The target is a DUF4325 domain-containing protein from Mesorhizobium sp. B2-3-4, possibly just one domain of it.

Target sequence: MQEKTMIQFAEFTRFPGAGLREQGGYSGQQFREDILTPALRTAKETGSLVVVNLDGTMGLSTAFSREAFGGLVSRDGFTSAELKALLVIEGEDPSSSVFIKEAWEYIASAKPAAVH

Starting binder, a 94-residue minibinder: MEEEKELREEVREEREETILIIEEILKILEEGFGDIDKISPNQLEGFKGVERYLIVLLEKIKKDPNLNLEKQLKRLKKIKKDLIEIKEEILENN

The predicted pose of the binder on its target:
């Protein structure tokens, strides 16, 4: 049985803010750095999944989503291929499919971090 | 037949109420936060997220007249109440 780390986005915040930490609390950068990336690194080591459930949140701005999800590639060194194996984004709200699609579009279009 | 007809009427009424409350919330966002100096940049980004959610939800509702919206209607009532309280707090501090 493959283990899963369940992230209920609404437990982080029901009212997400801007993209960058310097712009204020509950930012996409904060979510990525404090919750999402640590969970994904553990999942990569253990062969498990990270599941982000969007239900209960008020909605994500484009700036938030770009930093939270695009930043996985552009800042934190994941590849799109790795994330497809490690990350599931889900929600039952009728609007969720749009936000899920956008998150994956930001991941797919992000330029890899310059690690060297 | 009678049960089917009653269910469709309940779905229609729920849909109509949901659309109405979405439009009310969008109007509150457009009108109620016109004083940018009293809203932090971070709060403004949050309100943009709510606006995006509502626009996307409205599009989904228009495309599928049979969506079950019971959970969404409950959430929207809470969102409206919260936004009215925030607006009242902003006005009170003037």
């Amino acid at each position: 049985m493959q283990e899963k780390t369940m992230i209920q986005f609404a437990e982080f915040t029901r009212f997400p803010g801007a993209g960058l930490r310097e712009q204020g609390g509950y930012s996409g950068q904060q979510f990525r750095e404090d919750i999402l990336t640590p969970a994904l690194r553990t999942a990569k080591e253990t062969g498990s999944l990270v599941v982000v459930n969007l239900d209960g949140t008020m909605g994500l701005s484009t700036a938030f989503s770009r930093e939270a999800f695009g930043g996985l590639v552009s800042r934190d060194g994941f590849t799109s291929a790795e994330l497809k194996a490690l990350l599931v984004i889900e929600g039952e709200d009728p609007s969720s499919s749009v936000f899920i699609k956008e998150a994956w579009e930001y991941i797919a279009s992000a330029k890899p971090a310059a690690v060297h | 037949m009678e049960e089917e007809k009653e269910l469709r009427e309940e779905v229609r009424e729920e849909r109509e109420e949901t659309i109405l409350i979405i439009e009310e919330i969008l109007k509150i966002l457009e009108e109620g936060f016109g004083d940018i100096d009293k809203i932090s940049p971070n709060q403004l980004e949050g309100f943009k997220g709510v606006e995006r959610y509502l626009i996307v939800l409205l599009e989904k509702i228009k495309k599928d007249p049979n969506l079950n919206l019971e959970k969404q209607l409950k959430r929207l009532k809470k969102i409206k109440k919260d936004l009215i309280e925030i607006k009242e707090e902003i006005l009170e501090n003037n």

The target's site combines loops, including R14–A18, G56–S61 and E92–P94, with helical residues such as S95, F99 and E102. The binder faces it with helices 2 and 3. All structures and outcomes here are computed, not measured. Each mutant makes swaps in the binder and is compared with the best design so far.

## Mutant 1

Binder R52 hydrogen-bonds to the target's L60 backbone, touches T62 and F99, and forms a salt bridge with E102. Binder L57 rests on target P94. What do R52F and L57K do together?

Result: The mutant is predicted to bind far worse, with no reliable placement on the target. Losing either arginine's polar bonds or leucine's nonpolar contact could be responsible.

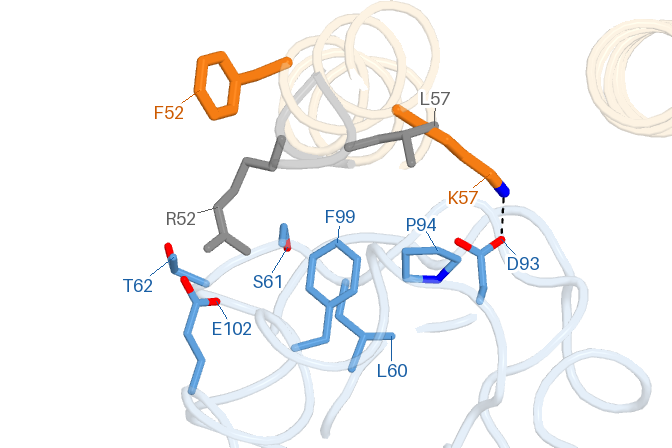
R52F and L57K near target L60, P94 and E102, with old side chains gray, new ones orange and target residues blue. The close-ups each come from a single predicted structure, whose polar contacts are dashed; the text follows the consensus of the predictions, so the two can differ.

## Mutant 2

Binder E45 touches target A18 and hydrogen-bonds to S61, while L67, in a binder loop, meets target P94. How do E45N and L67W fare?

Result: The pair is expected to reduce affinity, and the binding position becomes uncertain. Asparagine may be too short or tryptophan too bulky.

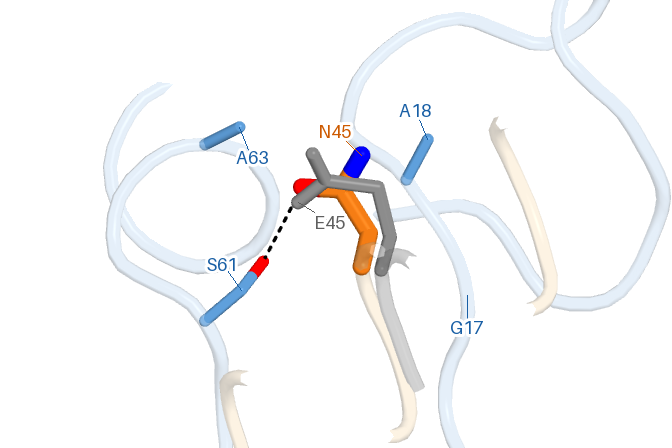
E45N near target G17, A18 and S61.

## Mutant 3

What happens with L57K alone, replacing the leucine against target P94?

Result: Binding is predicted to weaken greatly, again without a dependable pose. This swap could by itself explain mutant 1. Proline's nonpolar ring probably makes a poor neighbor for a charged side chain.

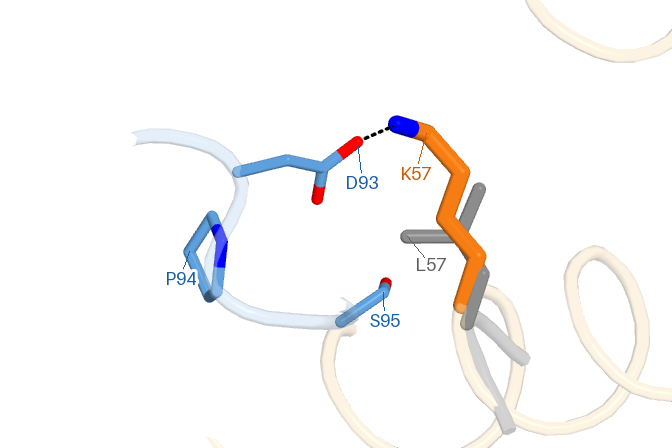
L57K near target D93, P94 and S95.

## Mutant 4

Binder G46, in helix 2, only grazes target F15 and P16. What does G46M change?

Result: The modelled interface improves, and G46M is carried forward. Methionine lies against target F15, and binder G49 gains a backbone hydrogen bond with target G59. The flexible, nonpolar side chain likely fills space beside the aromatic ring.

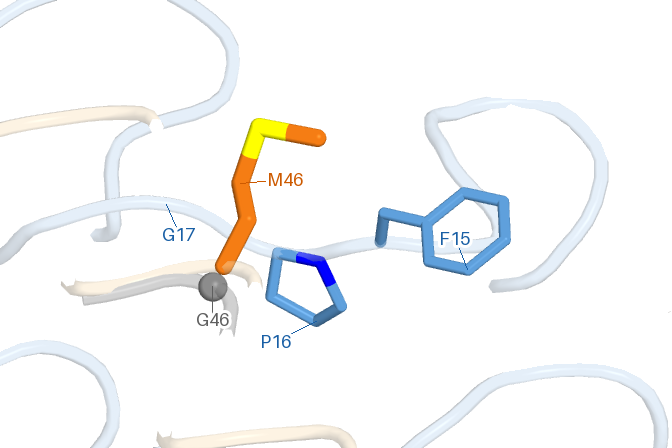
G46M near target F15, P16 and G17.

## Mutant 5

Binder I79, in helix 3, contacts target F15 and M58. Does I79L make a difference?

Result: Predicted binding is about the same, so isoleucine stays. Leucine, similarly sized and nonpolar, keeps both partners, although binder E45 loses target G17 and the G49 bond to target G59 disappears.

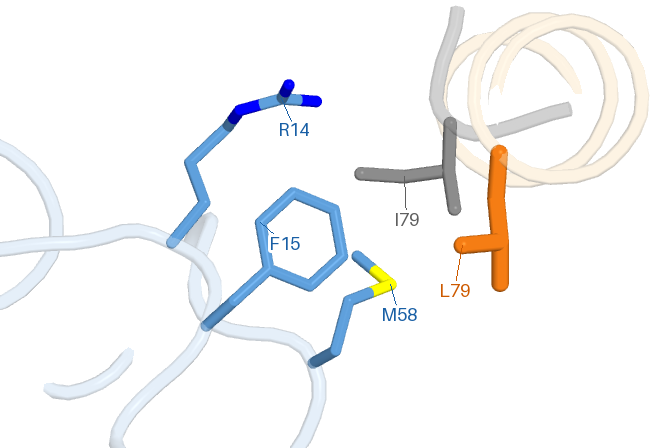
I79L near target F15 and M58.

## Mutant 6

Binder E45 lies against target G17 and A18, and binder R52 engages target L60, F99 and E102. What follows from E45R with R52N?

Result: The mutant is predicted to bind far worse and has no trustworthy pose. One swap reverses a charge and the other removes the long, positive partner of target E102. Their effects cannot be separated.

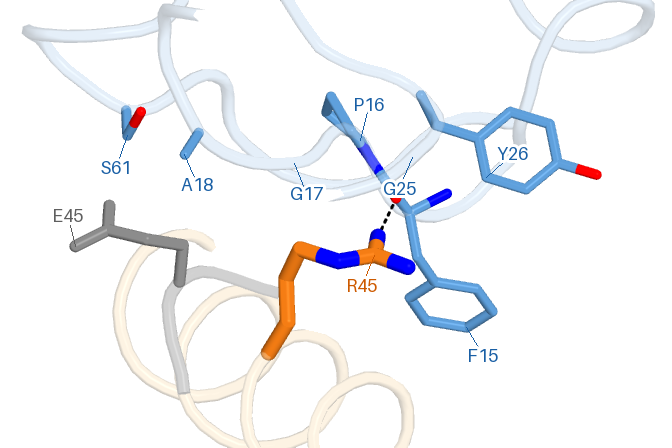
E45R near target G17, A18 and S61.

## Mutant 7

Binder K78 sits close to target R14, another positive residue. How does K78R compare?

Result: Expected affinity hardly changes, and lysine stays. Arginine leaves the same like charges side by side, which probably explains the tie.

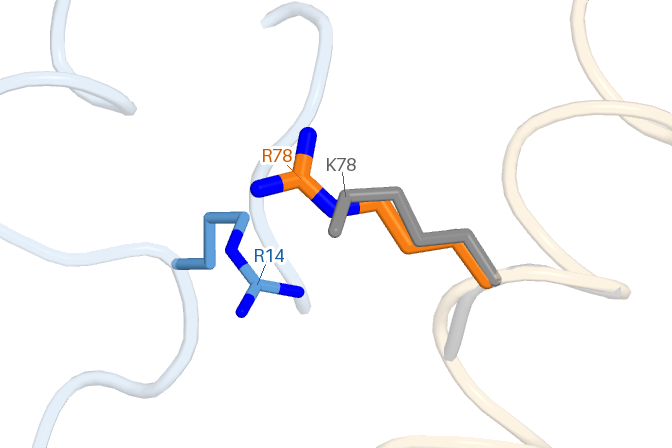
K78R beside target R14.

## Mutant 8

Binder P41 has no consistent target contact. Binder N42 touches target G24 and hydrogen-bonds to the backbones of A18 and G25. What do P41K and N42Q bring?

Result: The pair is predicted to strengthen binding, and both are kept. K41 meets target Q23. Q42 gives up target A18, but lies along G24 and G25, keeps the G25 bond and pairs backbone to backbone with Q23. Binder Y53 and L57 also gain backbone hydrogen bonds to target S95. A closer fit around Q23–G25 may be the reason, though neither swap can be credited alone.

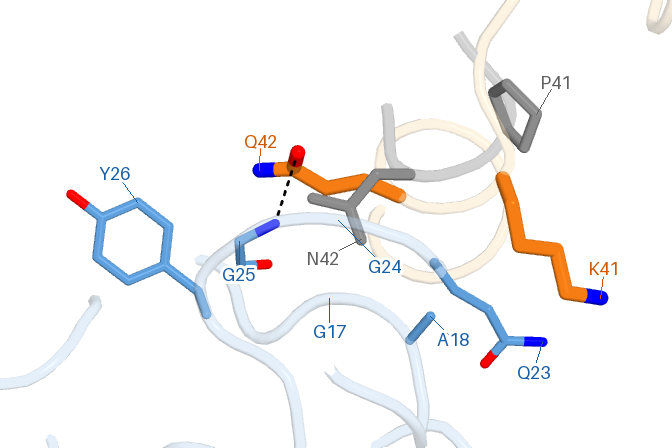
P41K and N42Q near target Q23, G24 and G25.

## Mutant 9

Binder Y53 touches target M58, D93, S95 and F99, hydrogen-bonding to D93 and S95. Binder Q72 touches target D93 and P94. How do Y53M and Q72R fare?

Result: The modelled interface deteriorates. M53 retains only target M58 and F99, while R72 forms a salt bridge with D93 but leaves P94. Binder G49, L57 and R75 also lose contacts. The new charge pair apparently cannot offset these losses.

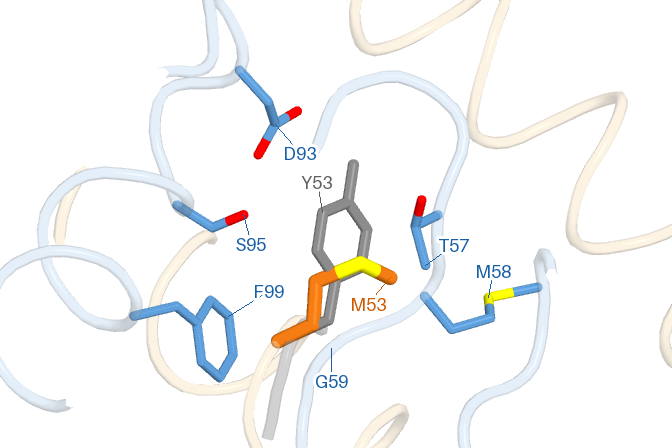
Y53M near target M58, D93, S95 and F99.

## Mutant 10

Binder R75 touches target D55 and G56 and forms a salt bridge with D93. Binder K78 now has no persistent contact. What about R75M with K78G?

Result: The mutant is predicted to bind about as well, and neither swap is kept. M75 lies on target G56 and M58, while G78 makes no lasting contact. Nonpolar packing may compensate for the missing salt bridge.

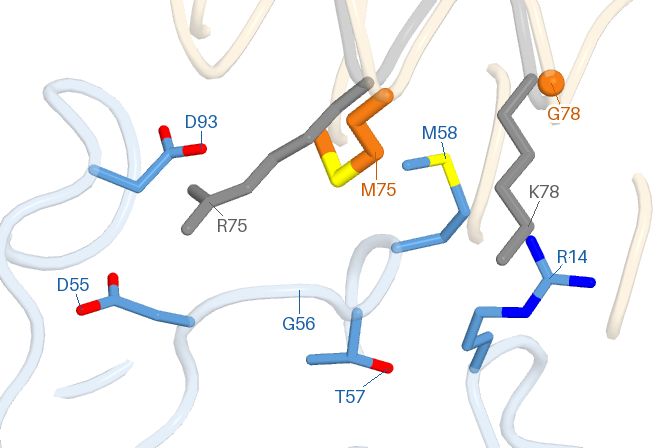
R75M and K78G near target R14, G56, M58 and D93.

## Mutant 11

Binder Q42 runs along target G24 and G25, hydrogen-bonding to the Q23 and G25 backbones. What does Q42K do?

Result: The swap is expected to reduce affinity. Lysine keeps the target Q23 bond and still touches G25, but loses the G25 bond and G24 contact. Binder G49 and Y53 lose backbone bonds too. An amide seems to suit this exposed backbone better.

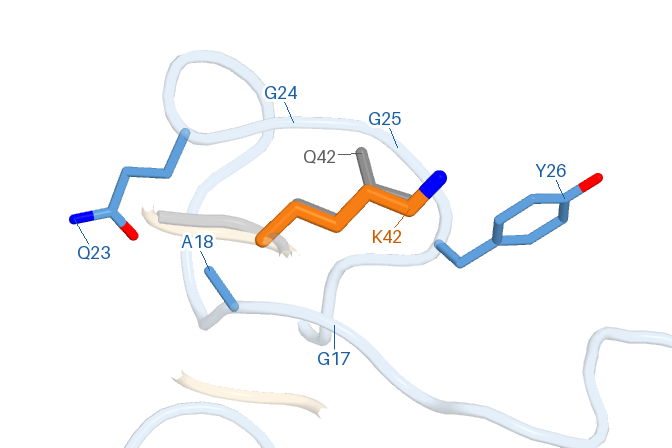
Q42K near target Q23, G24 and G25.

## Mutant 12

Binder I79 still contacts target F15 and M58. How does I79L fare with K41 and Q42 present?

Result: Predicted binding is again essentially level, and isoleucine stays. Leucine keeps both partners. Backbone bonds from binder G49, Y53 and L57 vanish, suggesting that these are not decisive.

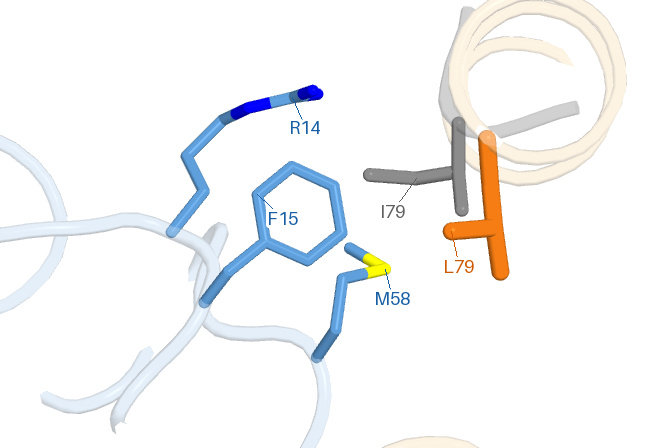
I79L beside target R14, F15 and M58.

## Mutant 13

Binder G49 shares a backbone hydrogen bond with target G59. What is the effect of G49N?

Result: It is predicted to weaken binding. Asparagine bonds to the target's P16 backbone and touches S61, but the G59 bond goes. Binder K41, E45 and R52 also lose contacts with target Q23, S61 and F99, respectively. The side chain probably hinders the helix's close approach.

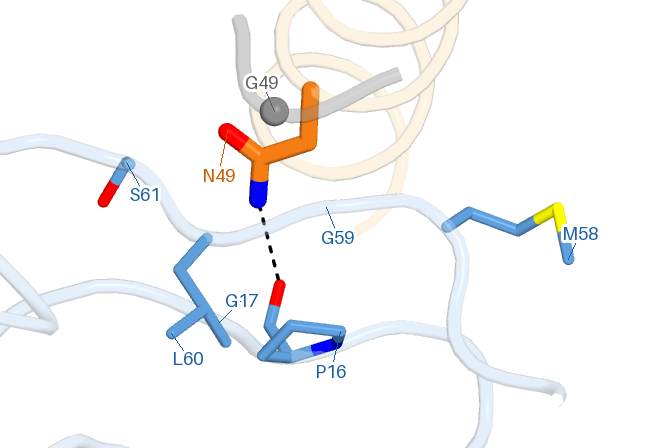
G49N near target P16, G59 and S61.

## Mutant 14

What happens when G49R replaces that same glycine opposite target G59?

Result: The mutant is predicted to bind far worse, and no convincing pose emerges. With the larger side chain faring worse than asparagine, lack of room is the likely cause.

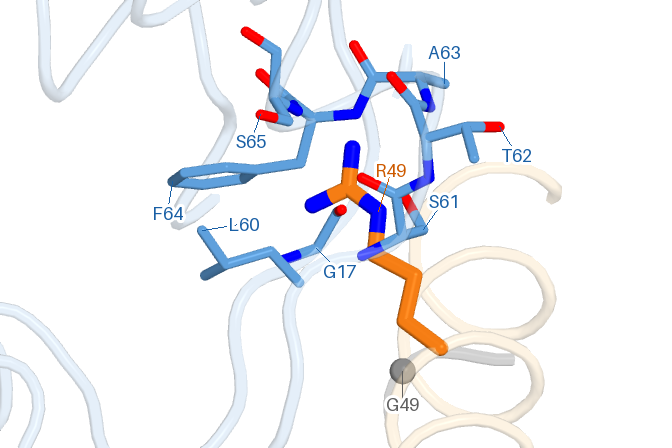
G49R laid onto the earlier design's pose, near target G17, L60 and S61.

## Mutant 15

Binder V56 contacts target S95 and V98. Binder D82 touches target F15 and forms a salt bridge with R14. What do V56A and D82E do?

Result: The pair is expected to enhance affinity, and both are carried forward. A56 keeps its partners, and E82 keeps the bridge but leaves target F15. Binder K71 loses its bridge to target E92, and the backbone bonds to S95 go. These contacts do not explain the gain, and neither swap is tested alone.

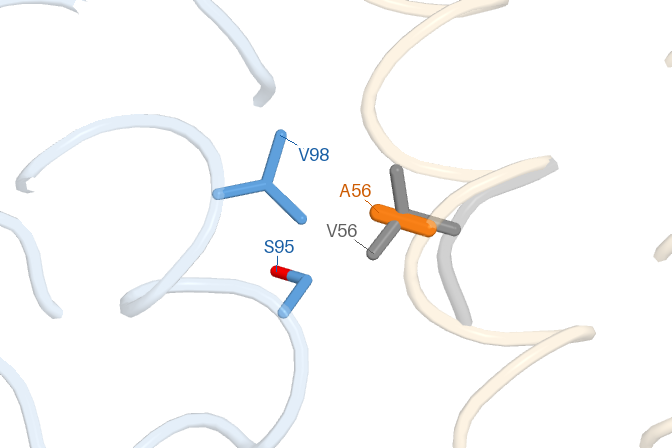
V56A near target S95 and V98.

## Mutant 16

Binder K48 only brushes target S61. How does K48E compare?

Result: Predicted binding is practically unchanged, so lysine stays. Glutamate touches target S61 and hydrogen-bonds to T62, including its backbone. These bonds may merely replace ones made with water.

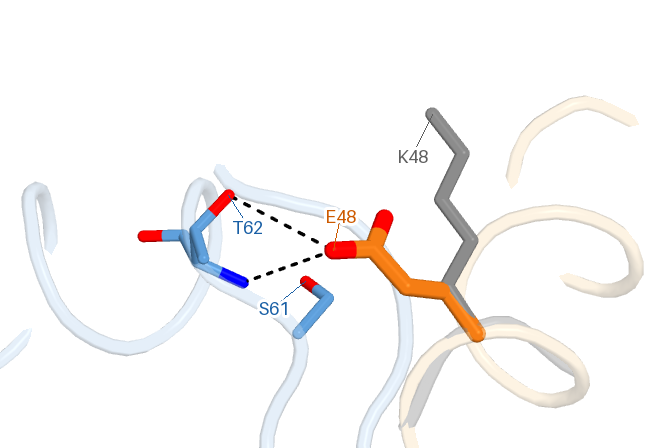
K48E near target S61 and T62.

## What this target wants

The best design overall is mutant 15, carrying P41K, N42Q, G46M, V56A and D82E. It is predicted to bind far better than the start, with a confidently modelled interface.

Final sequence: MEEEKELREEVREEREETILIIEEILKILEEGFGDIDKISKQQLEMFKGVERYLIALLEKIKKDPNLNLEKQLKRLKKIKKELIEIKEEILENN

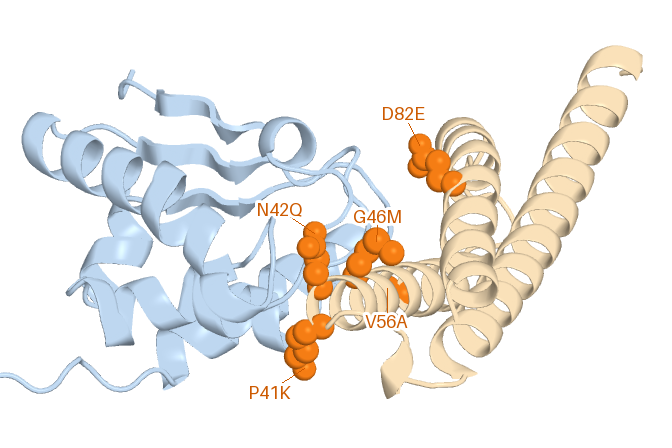
The final complex, with the target pale blue, the binder pale orange and side chains that differ from the start as orange spheres.

The predictions favor nonpolar side chains over target F15 and M58, supplied by binder M46, V50 and isoleucine or leucine at 79. They also favor leucine at binder 57 against target P94, glycine at 49 opposite target G59, and glutamine over lysine at 42 along the target's Q23–G25 backbone.

On less direct evidence, from paired swaps, they favor keeping binder E45 by target S61, R52 by E102 and Y53 between M58, D93 and F99. The same caution applies to lysine at binder 41, alanine at 56 and glutamate at 82 facing target R14. Binder positions 48, 75 and 78 appear more tolerant.

Above all, the predictions argue against lysine at binder 57 and added bulk at 49, and against assuming that an extra hydrogen bond or salt bridge makes a better design.